User: The target is a phosphoesterase from Tissierellia, possibly a single domain of it. Where does this 66-residue minibinder sit on it?

Target sequence: MKIGFISDTHGYLEDTKKALGILDGCDRILHLGDVLAPGPRNGIHPGYDAKELAEVFAGRDDIFMVKGNCDADVDEQVMDRKFLDNVEVFLEWGDLKIFALHGYRESIEERVENAKKLGADIVVVGHTHIKVFEKMKGIIYMCPGSPTLPKDDSKSVVIYEDGIFNFYNVDTSEIISSYKIGD

Starting binder: MRLLYLRDERVDGIPYYRVLLRAPSGDLVRYRRRGDRSRFRGEDPAAVAEARRAYREDPNLRAAIR

A model of the two together, with the target as the first chain:
Amino acid sequence: MKIGFISDTHGYLEDTKKALGILDGCDRILHLGDVLAPGPRNGIHPGYDAKELAEVFAGRDDIFMVKGNCDADVDEQVMDRKFLDNVEVFLEWGDLKIFALHGYRESIEERVENAKKLGADIVVVGHTHIKVFEKMKGIIYMCPGSPTLPKDDSKSVVIYEDGIFNFYNVDTSEIISSYKIGD
Amino acid sequence: MRLLYLRDERVDGIPYYRVLLRAPSGDLVRYRRRGDRSRFRGEDPAAVAEARRAYREDPNLRAAIR
């Protein structure tokens, strides 16, 4: 199974479309939240178009979304999507056991402890806009970064396939880094 | 309707989905799919009906369990 991870798109249309182009052919896509709203700390930059981006997501039933701190009822309405009030969720997709949440309330240690209790392989979060891939107490802790509004050095998404996580640069479509689930 | 967990398994090559949902009432609804057979089950008929509606109407729930 080929799994895409994307987060914190924040209403930026063209960069999100590029990112979704990289994720094309994934069997499942997980969006970790903060889909349309710019966020009060981020400002508004060229390329913001939440209305058009909402239409891109509204037609998709291959993208599962968890609710971030910037996601509101109006965002659900314009995307014709209810999020199911999913602040956190356990997903077993193929051979990967995922504990997913946006990650703006709990401590990192709390998230890892909860994931261990659930028997997860990985915790996946958004929120920070910073790429992370680290092992903590036998659990992988991952953030895919942001494809649109990075707080680190590059716009990014992640693809998991055959035990390998690949971080992709959205601007170049090239692999930034690769990690094996067993490492 | 809240998705608590999904387990995506294969038993002898047959896909086997187990999904736990929580209705706004707090009642639990279980979804199971084995091949072409599927069912929603729960103690509260209203919570079961809400889960069926959510599956028909919400692309987010369908994306989780494709």
């Amino acid at each position: 199974m080929k799994i895409g991870f994307i987060s914190d798109t924040h209403g930026y249309l063209e960069d999100t479309k590029k990112a979704l182009g990289i994720l094309d052919g994934c069997d499942r896509i997980l969006h970790l939240g903060d889909v349309l709203a710019p966020g009060p700390r981020n400002g508004i930059h060229p390329g913001y178009d939440a209305k058009e981006l909402a239409e891109v997501f509204a037609g998709r039933d291959d993208i599962f979304m968890v609710k971030g701190n910037c996601d509101a009822d109006v965002d659900e309405q314009v995307m014709d999507r209810k999020f199911l009030d999913n602040v956190e969720v356990f997903l077993e997709w193929g051979d990967l056991k995922i504990f997913a949440l946006h990650g703006y309330r709990e401590s990192i240690e709390e998230r890892v402890e909860n994931a261990k209790k659930l028997g997860a392989d990985i915790v996946v979060v958004g929120h920070t806009h910073i790429k992370v891939f680290e092992k903590m107490k036998g659990i992988i802790y991952m953030c895919p970064g942001s494809p649109t509004l990075p707080k680190d050095d590059s716009k990014s998404v992640v693809i998991y396939e055959d035990g390998i996580f690949n971080f992709y640069n959205v601007d170049t479509s090239e692999i930034i880094s690769s990690y094996k689930i067993g490492d | 309707m809240r998705l608590l967990y999904l387990r995506d398994e294969r038993v002898d090559g047959i896909p086997y989905y187990r999904v736990l949902l929580r209705a706004p009432s707090g009642d639990l609804v279980r979804y199971r799919r084995r091949g072409d057979r599927s069912r929603f089950r729960g103690e509260d008929p209203a919570a079961v009906a809400e889960a069926r509606r959510a599956y028909r109407e919400d692309p987010n729930l369908r994306a989780a369990i494709r």

Expert: The site includes the target's strand residues I63 to M65 and V89 to W93, with loops around D61 and R81. The binder's first strand pairs with target F90 and E92, while its second helix lies against target D61 to M65 and R81. All structures and binding outcomes here are computed, not measured. Each trial adds mutations to the best design so far, the incumbent, and is compared with it.

User: What does D8A do to the binder?

Expert: D8A is predicted to be deleterious. In the first strand, D8 rests against target E92, and with alanine the binder has no reliable placement. Removing an acid beside another acid might seem helpful, but it does not help in this background.

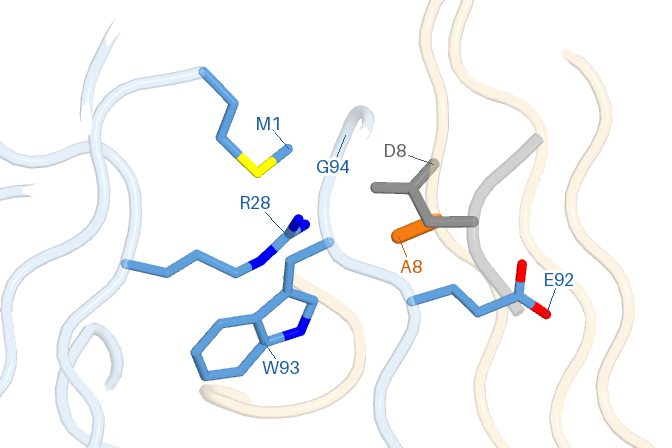
D8A beside target R28, E92 and G94, with the old side chain gray, the new one orange and target residues blue. In every panel, a dashed line is a polar contact in that particular model; the text counts only contacts that most of the models share.

User: And E9G, next door?

Expert: Predicted affinity is lower with E9G, so the starting design stays. E9 has no consistent contact with the target, leaving the variant's uncertain pose unexplained by the interface.

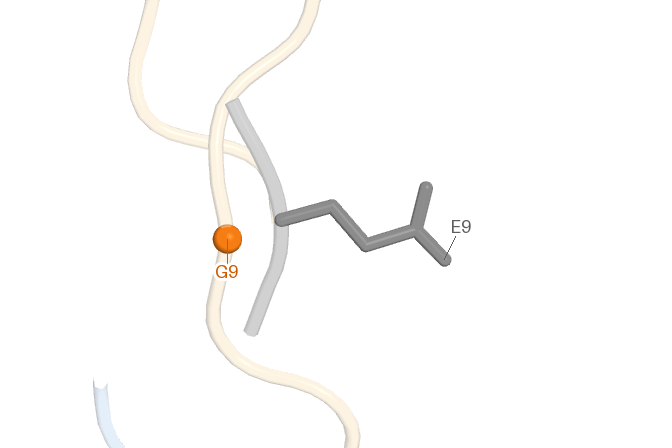
E9G, with no target residue near enough to draw.

User: What about L6A/D8A/Y17R?

Expert: This combination is predicted to be beneficial and becomes the incumbent. Binder A6 keeps the backbone hydrogen bonds to target F90 and E92, and A8 extends the pairing with backbone bonds to target E92 and G94. Binder Y5 gains packing and a hydrogen bond with target E92, while binder R7 leaves target F90. In the second strand, Y17 only grazed target R28, and arginine now puts a like charge near it.

The longer pairing plausibly explains the gain. Since D8A alone was deleterious, the benefit appears to need at least one of its companions.

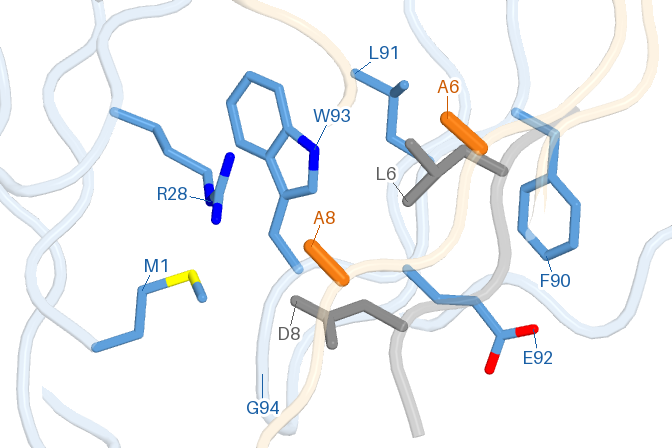
D8A and L6A alongside target F90 to G94.

User: How does A8E/N60F/A64V fare?

Expert: It is predicted to be severely damaging, and no dependable pose emerges. Binder A8 paired with the target backbone. In the second helix, N60 hydrogen-bonded to target R81 and the backbone of M65 and K82, while A64 lay against target F64. Lost polar bonds, added bulk or an acid near target E92 could each contribute.

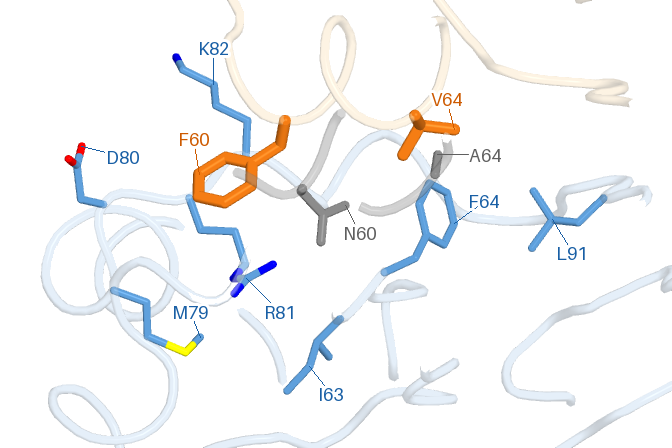
N60F and A64V near target F64, R81, K82 and L91.

User: And N60F by itself?

Expert: N60F alone is far inferior by the score, with no trustworthy placement. Asparagine both nestles against target F64, M65 and R81 and forms hydrogen bonds there. A phenyl ring is larger and lacks the amide's donor and acceptor, which probably makes it a poor match for the target's backbone groups.

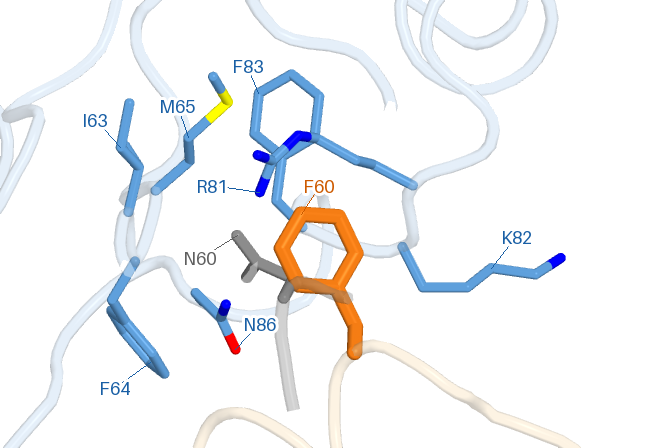
N60F among target F64, M65, R81 and K82.

User: What happens with L4Y/A6W/A64W?

Expert: The modelled interface deteriorates sharply, leaving the pose uncertain. Binder L4 and A6 paired with the target strand through their backbones, and A64 touched target F64 while its backbone bonded to target W93. Large aromatics may obstruct such close approaches, though their separate effects are unknown.

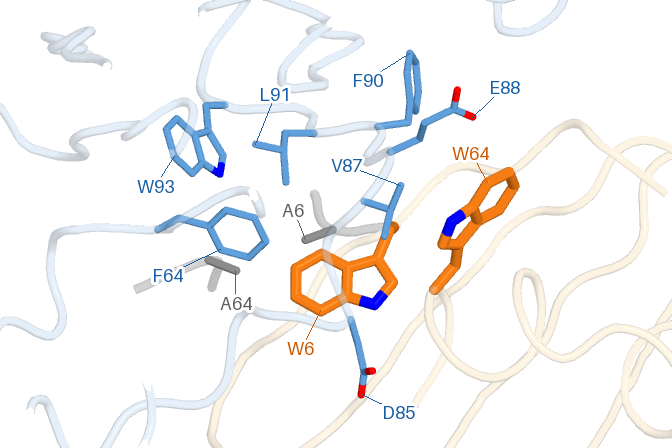
A6W and A64W near target F64, F90 and W93.

User: What does A63K do?

Expert: Predicted affinity is much lower with A63K, and the binder finds no convincing position. In the second helix, A63 fits against target D61 through F64 and shares a backbone hydrogen bond with D61. Lysine would complement the nearby acids in charge, but there seems to be too little room.

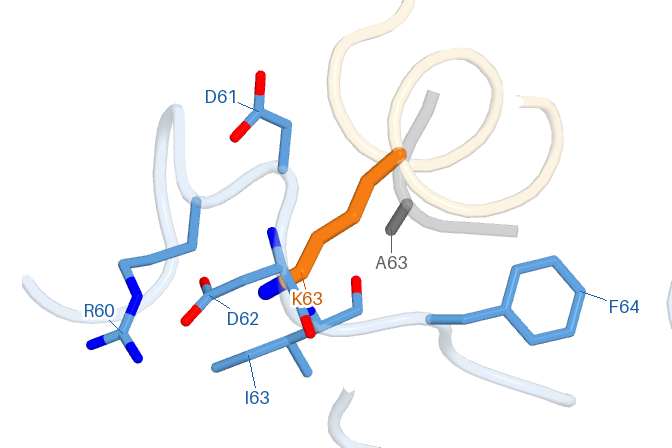
A63K laid onto the incumbent's pose, beside target D61 to F64.

User: How about A8L/E57H/D58K?

Expert: This set is predicted to be strongly deleterious, with no secure pose. Binder A8 paired with target E92 and G94, first-helix E57 only brushed target D80, and loop residue D58 lay against target K82 and bonded to its backbone. Putting lysine beside that lysine could be repulsive, but the trial does not isolate it.

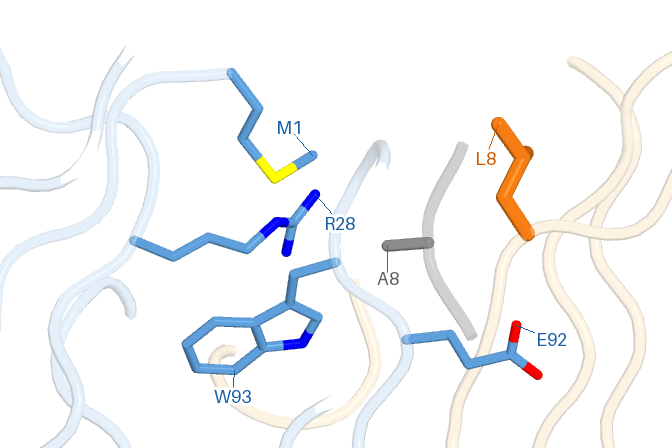
A8L superimposed on the incumbent's pose, near target M1, R28, E92 and W93.

User: And R66Q, at the binder's C-terminus?

Expert: R66Q is predicted to be neutral, and the incumbent keeps arginine. Glutamine retains the backbone hydrogen bond to target R28 but gives up the salt bridge and hydrogen bond with target D61 and the packing against D62. Those contacts apparently add little, perhaps because a chain end is mobile.

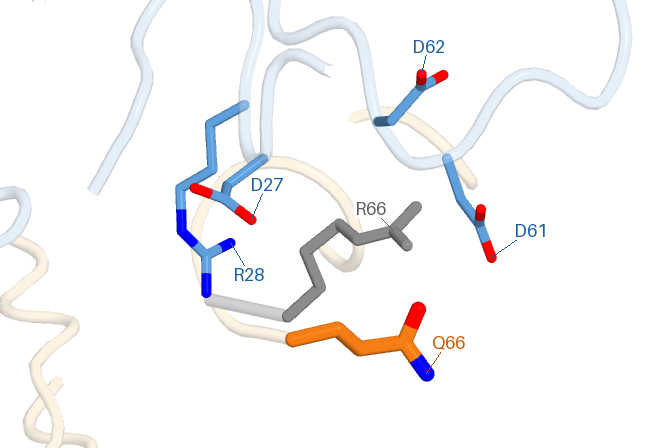
R66Q beside target D27, R28, D61 and D62.

User: What does the reversion A6L do?

Expert: A6L is predicted to be highly damaging. Binder A6 makes backbone bonds to target F90 and E92, whereas the leucine variant cannot be placed reliably. Leucine made those same bonds in the starting design, so the preference seems to depend on context: a small side chain may suit the extended strand pairing.

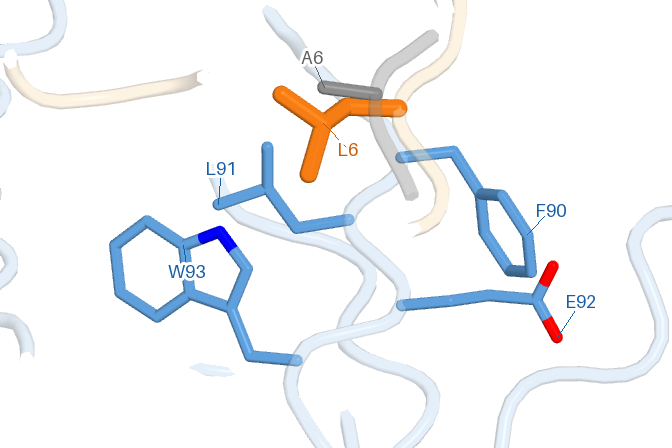
A6L next to target F90, L91, E92 and W93.

User: What about A6R/D58Y/N60D?

Expert: It is far inferior by the score, and its pose is unresolved. The mutations enlarge binder A6 at the paired strand, replace the D58 side chain that bonded to target K82, and turn binder N60 into an acid. Aspartate matches asparagine in size but cannot donate a side-chain hydrogen bond to a backbone carbonyl, one possible cause among several.

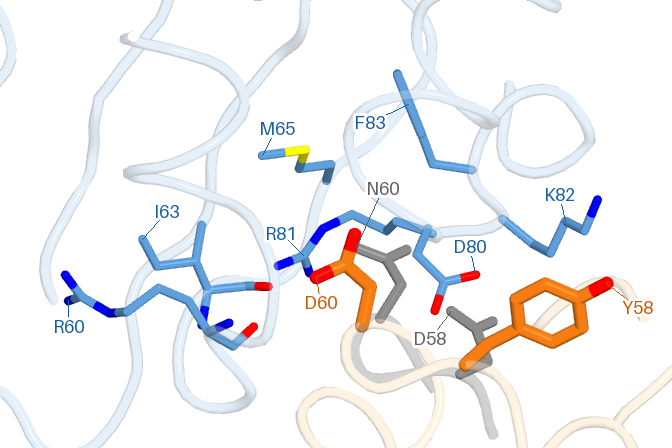
N60D and D58Y laid onto the incumbent's pose, near target M65, R81 and K82.

User: And L3I/Y5Q/N60Q?

Expert: Predicted affinity is far lower, with no well-defined complex. In the first strand, L3 packed against target F64 and V89, and Y5 against target F90 and E92. Altered branching, loss of the aromatic ring or an overlong amide at binder position 60 might each spoil the fit.

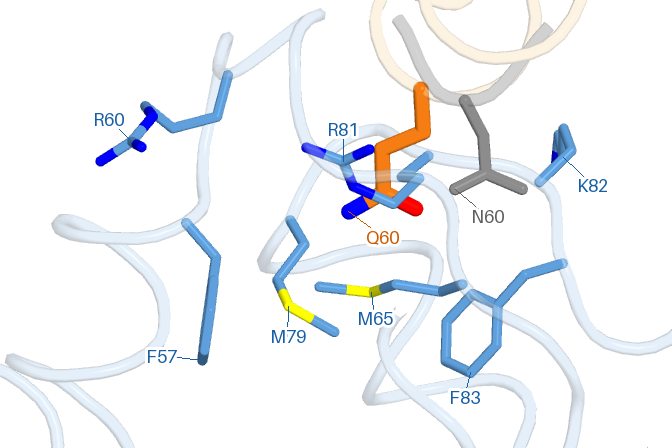
N60Q overlaid on the incumbent's pose, among target M65, R81, K82 and F83.

User: How does Y5R/N60F/A63V compare?

Expert: The modelled interface deteriorates greatly, and no clear pose remains. The binder loses the ring that lay on target F90 and the amide that bonded to target M65, R81 and K82, while gaining bulk against target D61 to F64. N60F was very damaging alone, so little can be inferred about the other mutations.

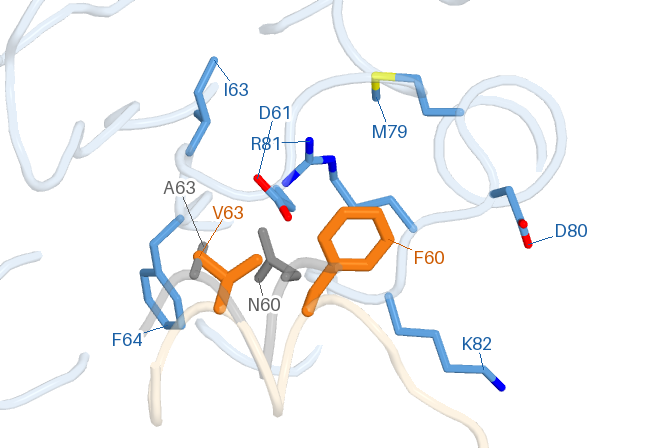
N60F and A63V near target D61, F64, R81 and K82.

User: What does R62H do?

Expert: R62H is predicted to be strongly deleterious. From the second helix, R62 forms a salt bridge with target D61, and with histidine the binder's placement becomes doubtful. Histidine is shorter and mostly uncharged, suggesting that reach and positive charge matter here.

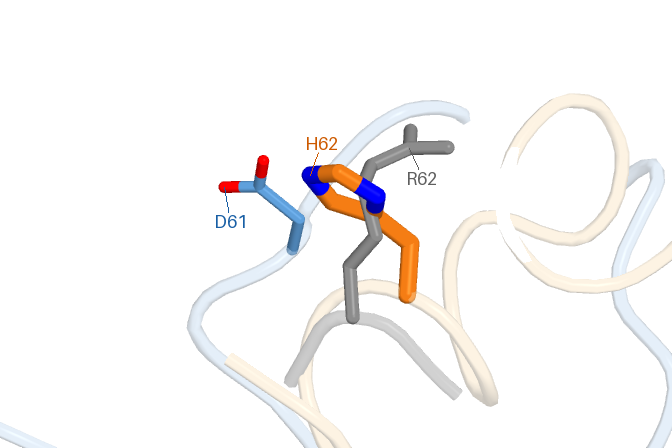
R62H laid onto the incumbent's pose, beside target D61.

User: What about R2M/A63T/I65Y?

Expert: This variant is much inferior by the score and lacks a credible pose. Binder R2 leaned on target D85 and bonded to its backbone, while binder I65 scarcely reached target R28. Threonine may crowd the snug position of binder A63, as lysine seemed to, but the causes cannot be separated.

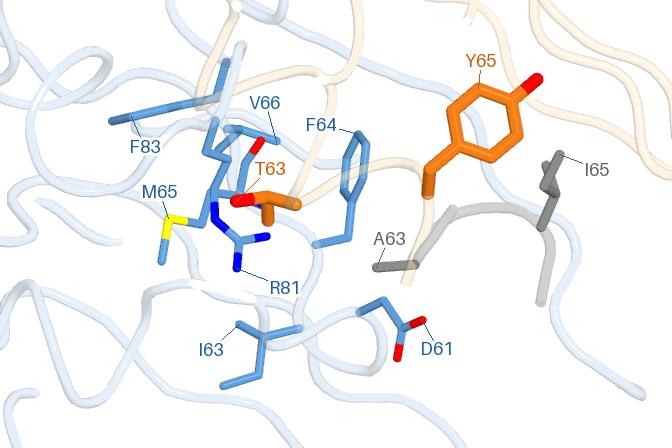
A63T and I65Y overlaid on the incumbent's pose, with target D61, I63, F64 and R81.

User: And V19L, in the second strand?

Expert: V19L is predicted to be highly advantageous and joins the incumbent. Neither valine nor leucine makes a sustained target contact, and the only contact change is that binder R66 loses its hydrogen bond to the backbone of target D61. The contacts do not explain the gain; better packing within the binder is one possibility.

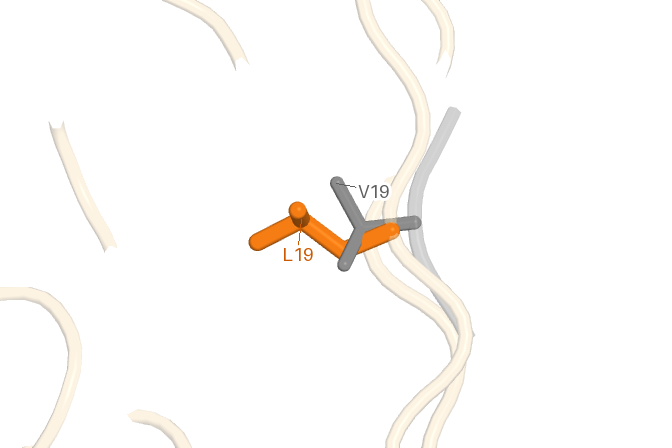
V19L, with no target residue close enough to show.

User: What does E9G do on this background?

Expert: Here E9G is predicted to be beneficial, and it is carried forward. Both glutamate and glycine only skim target G94, but binder R7 gains a salt bridge to target E92. Removing a nearby acid may free that arginine, or glycine may let the strand adjust. The same mutation hurt the starting design, so either explanation must depend on the intervening mutations.

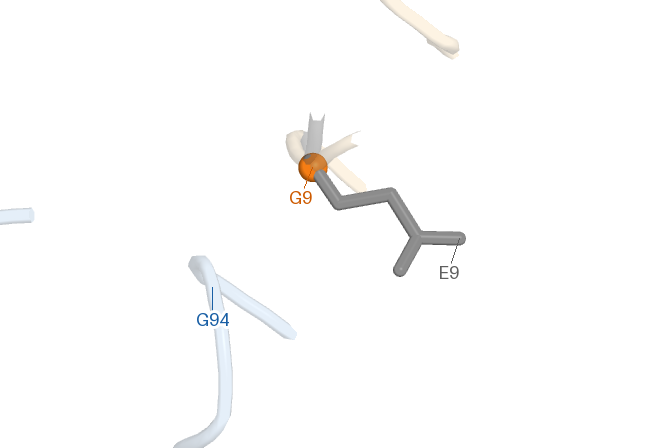
E9G beside target G94.

User: How does N60M fare?

Expert: Predicted affinity is much lower with N60M, so asparagine stays. Methionine keeps the packing against target F64, M65 and R81 and extends it to K82 and F83, while binder R66 gains a bond to the backbone of target D27. However, the hydrogen bonds to target M65, R81 and K82 disappear, and wider packing apparently cannot replace them.

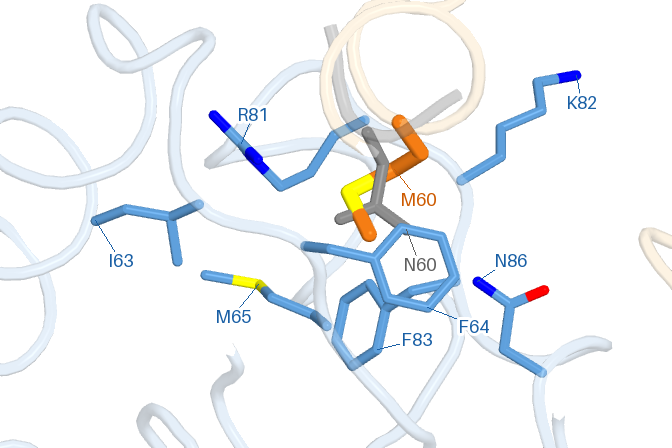
N60M among target F64, M65, R81, K82 and F83.

User: Which design is best overall?

Expert: The best carries L6A/D8A/E9G/Y17R/V19L. It is far superior to the start by the score, and its interface is predicted with confidence.

Final binder: MRLLYARAGRVDGIPYRRLLLRAPSGDLVRYRRRGDRSRFRGEDPAAVAEARRAYREDPNLRAAIR

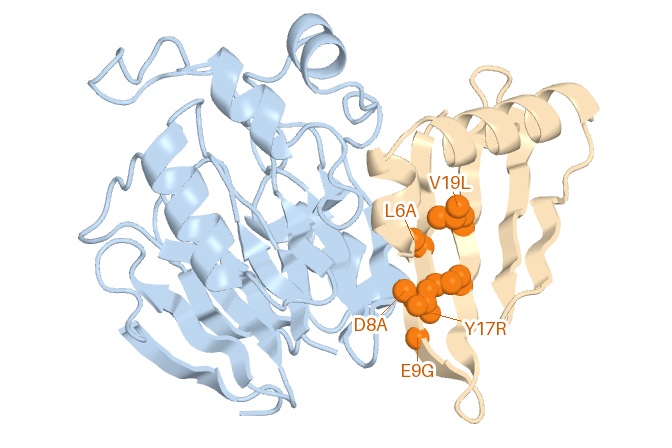
The whole final complex, with the target pale blue, the binder pale orange and side chains that differ from the start as orange spheres.

User: What does this target want from a binder?

Expert: The predictions favor a binder strand whose positions 4, 6 and 8 pair with the backbone of target F90, E92 and G94, with alanine at both 6 and 8. Alongside, hydrophobic binder L3 covers target F64 and V89, aromatic Y5 lies on target F90, and positive R7 meets target E92, though none of these is mutated alone.

In the binder's second helix, they favor asparagine's small, hydrogen-bonding amide at 60, arginine at 62 facing target D61, and alanine at 63 and probably 64. Binder position 66 tolerates glutamine. Leucine at 19 helps without steady target contact, while glycine at 9 helps only in the later background.

The clearest things the predictions disfavor are bulk at binder position 6 once the pairing is extended, lysine at 63, histidine at 62, and trading the hydrogen bonds of N60 for hydrophobic contact.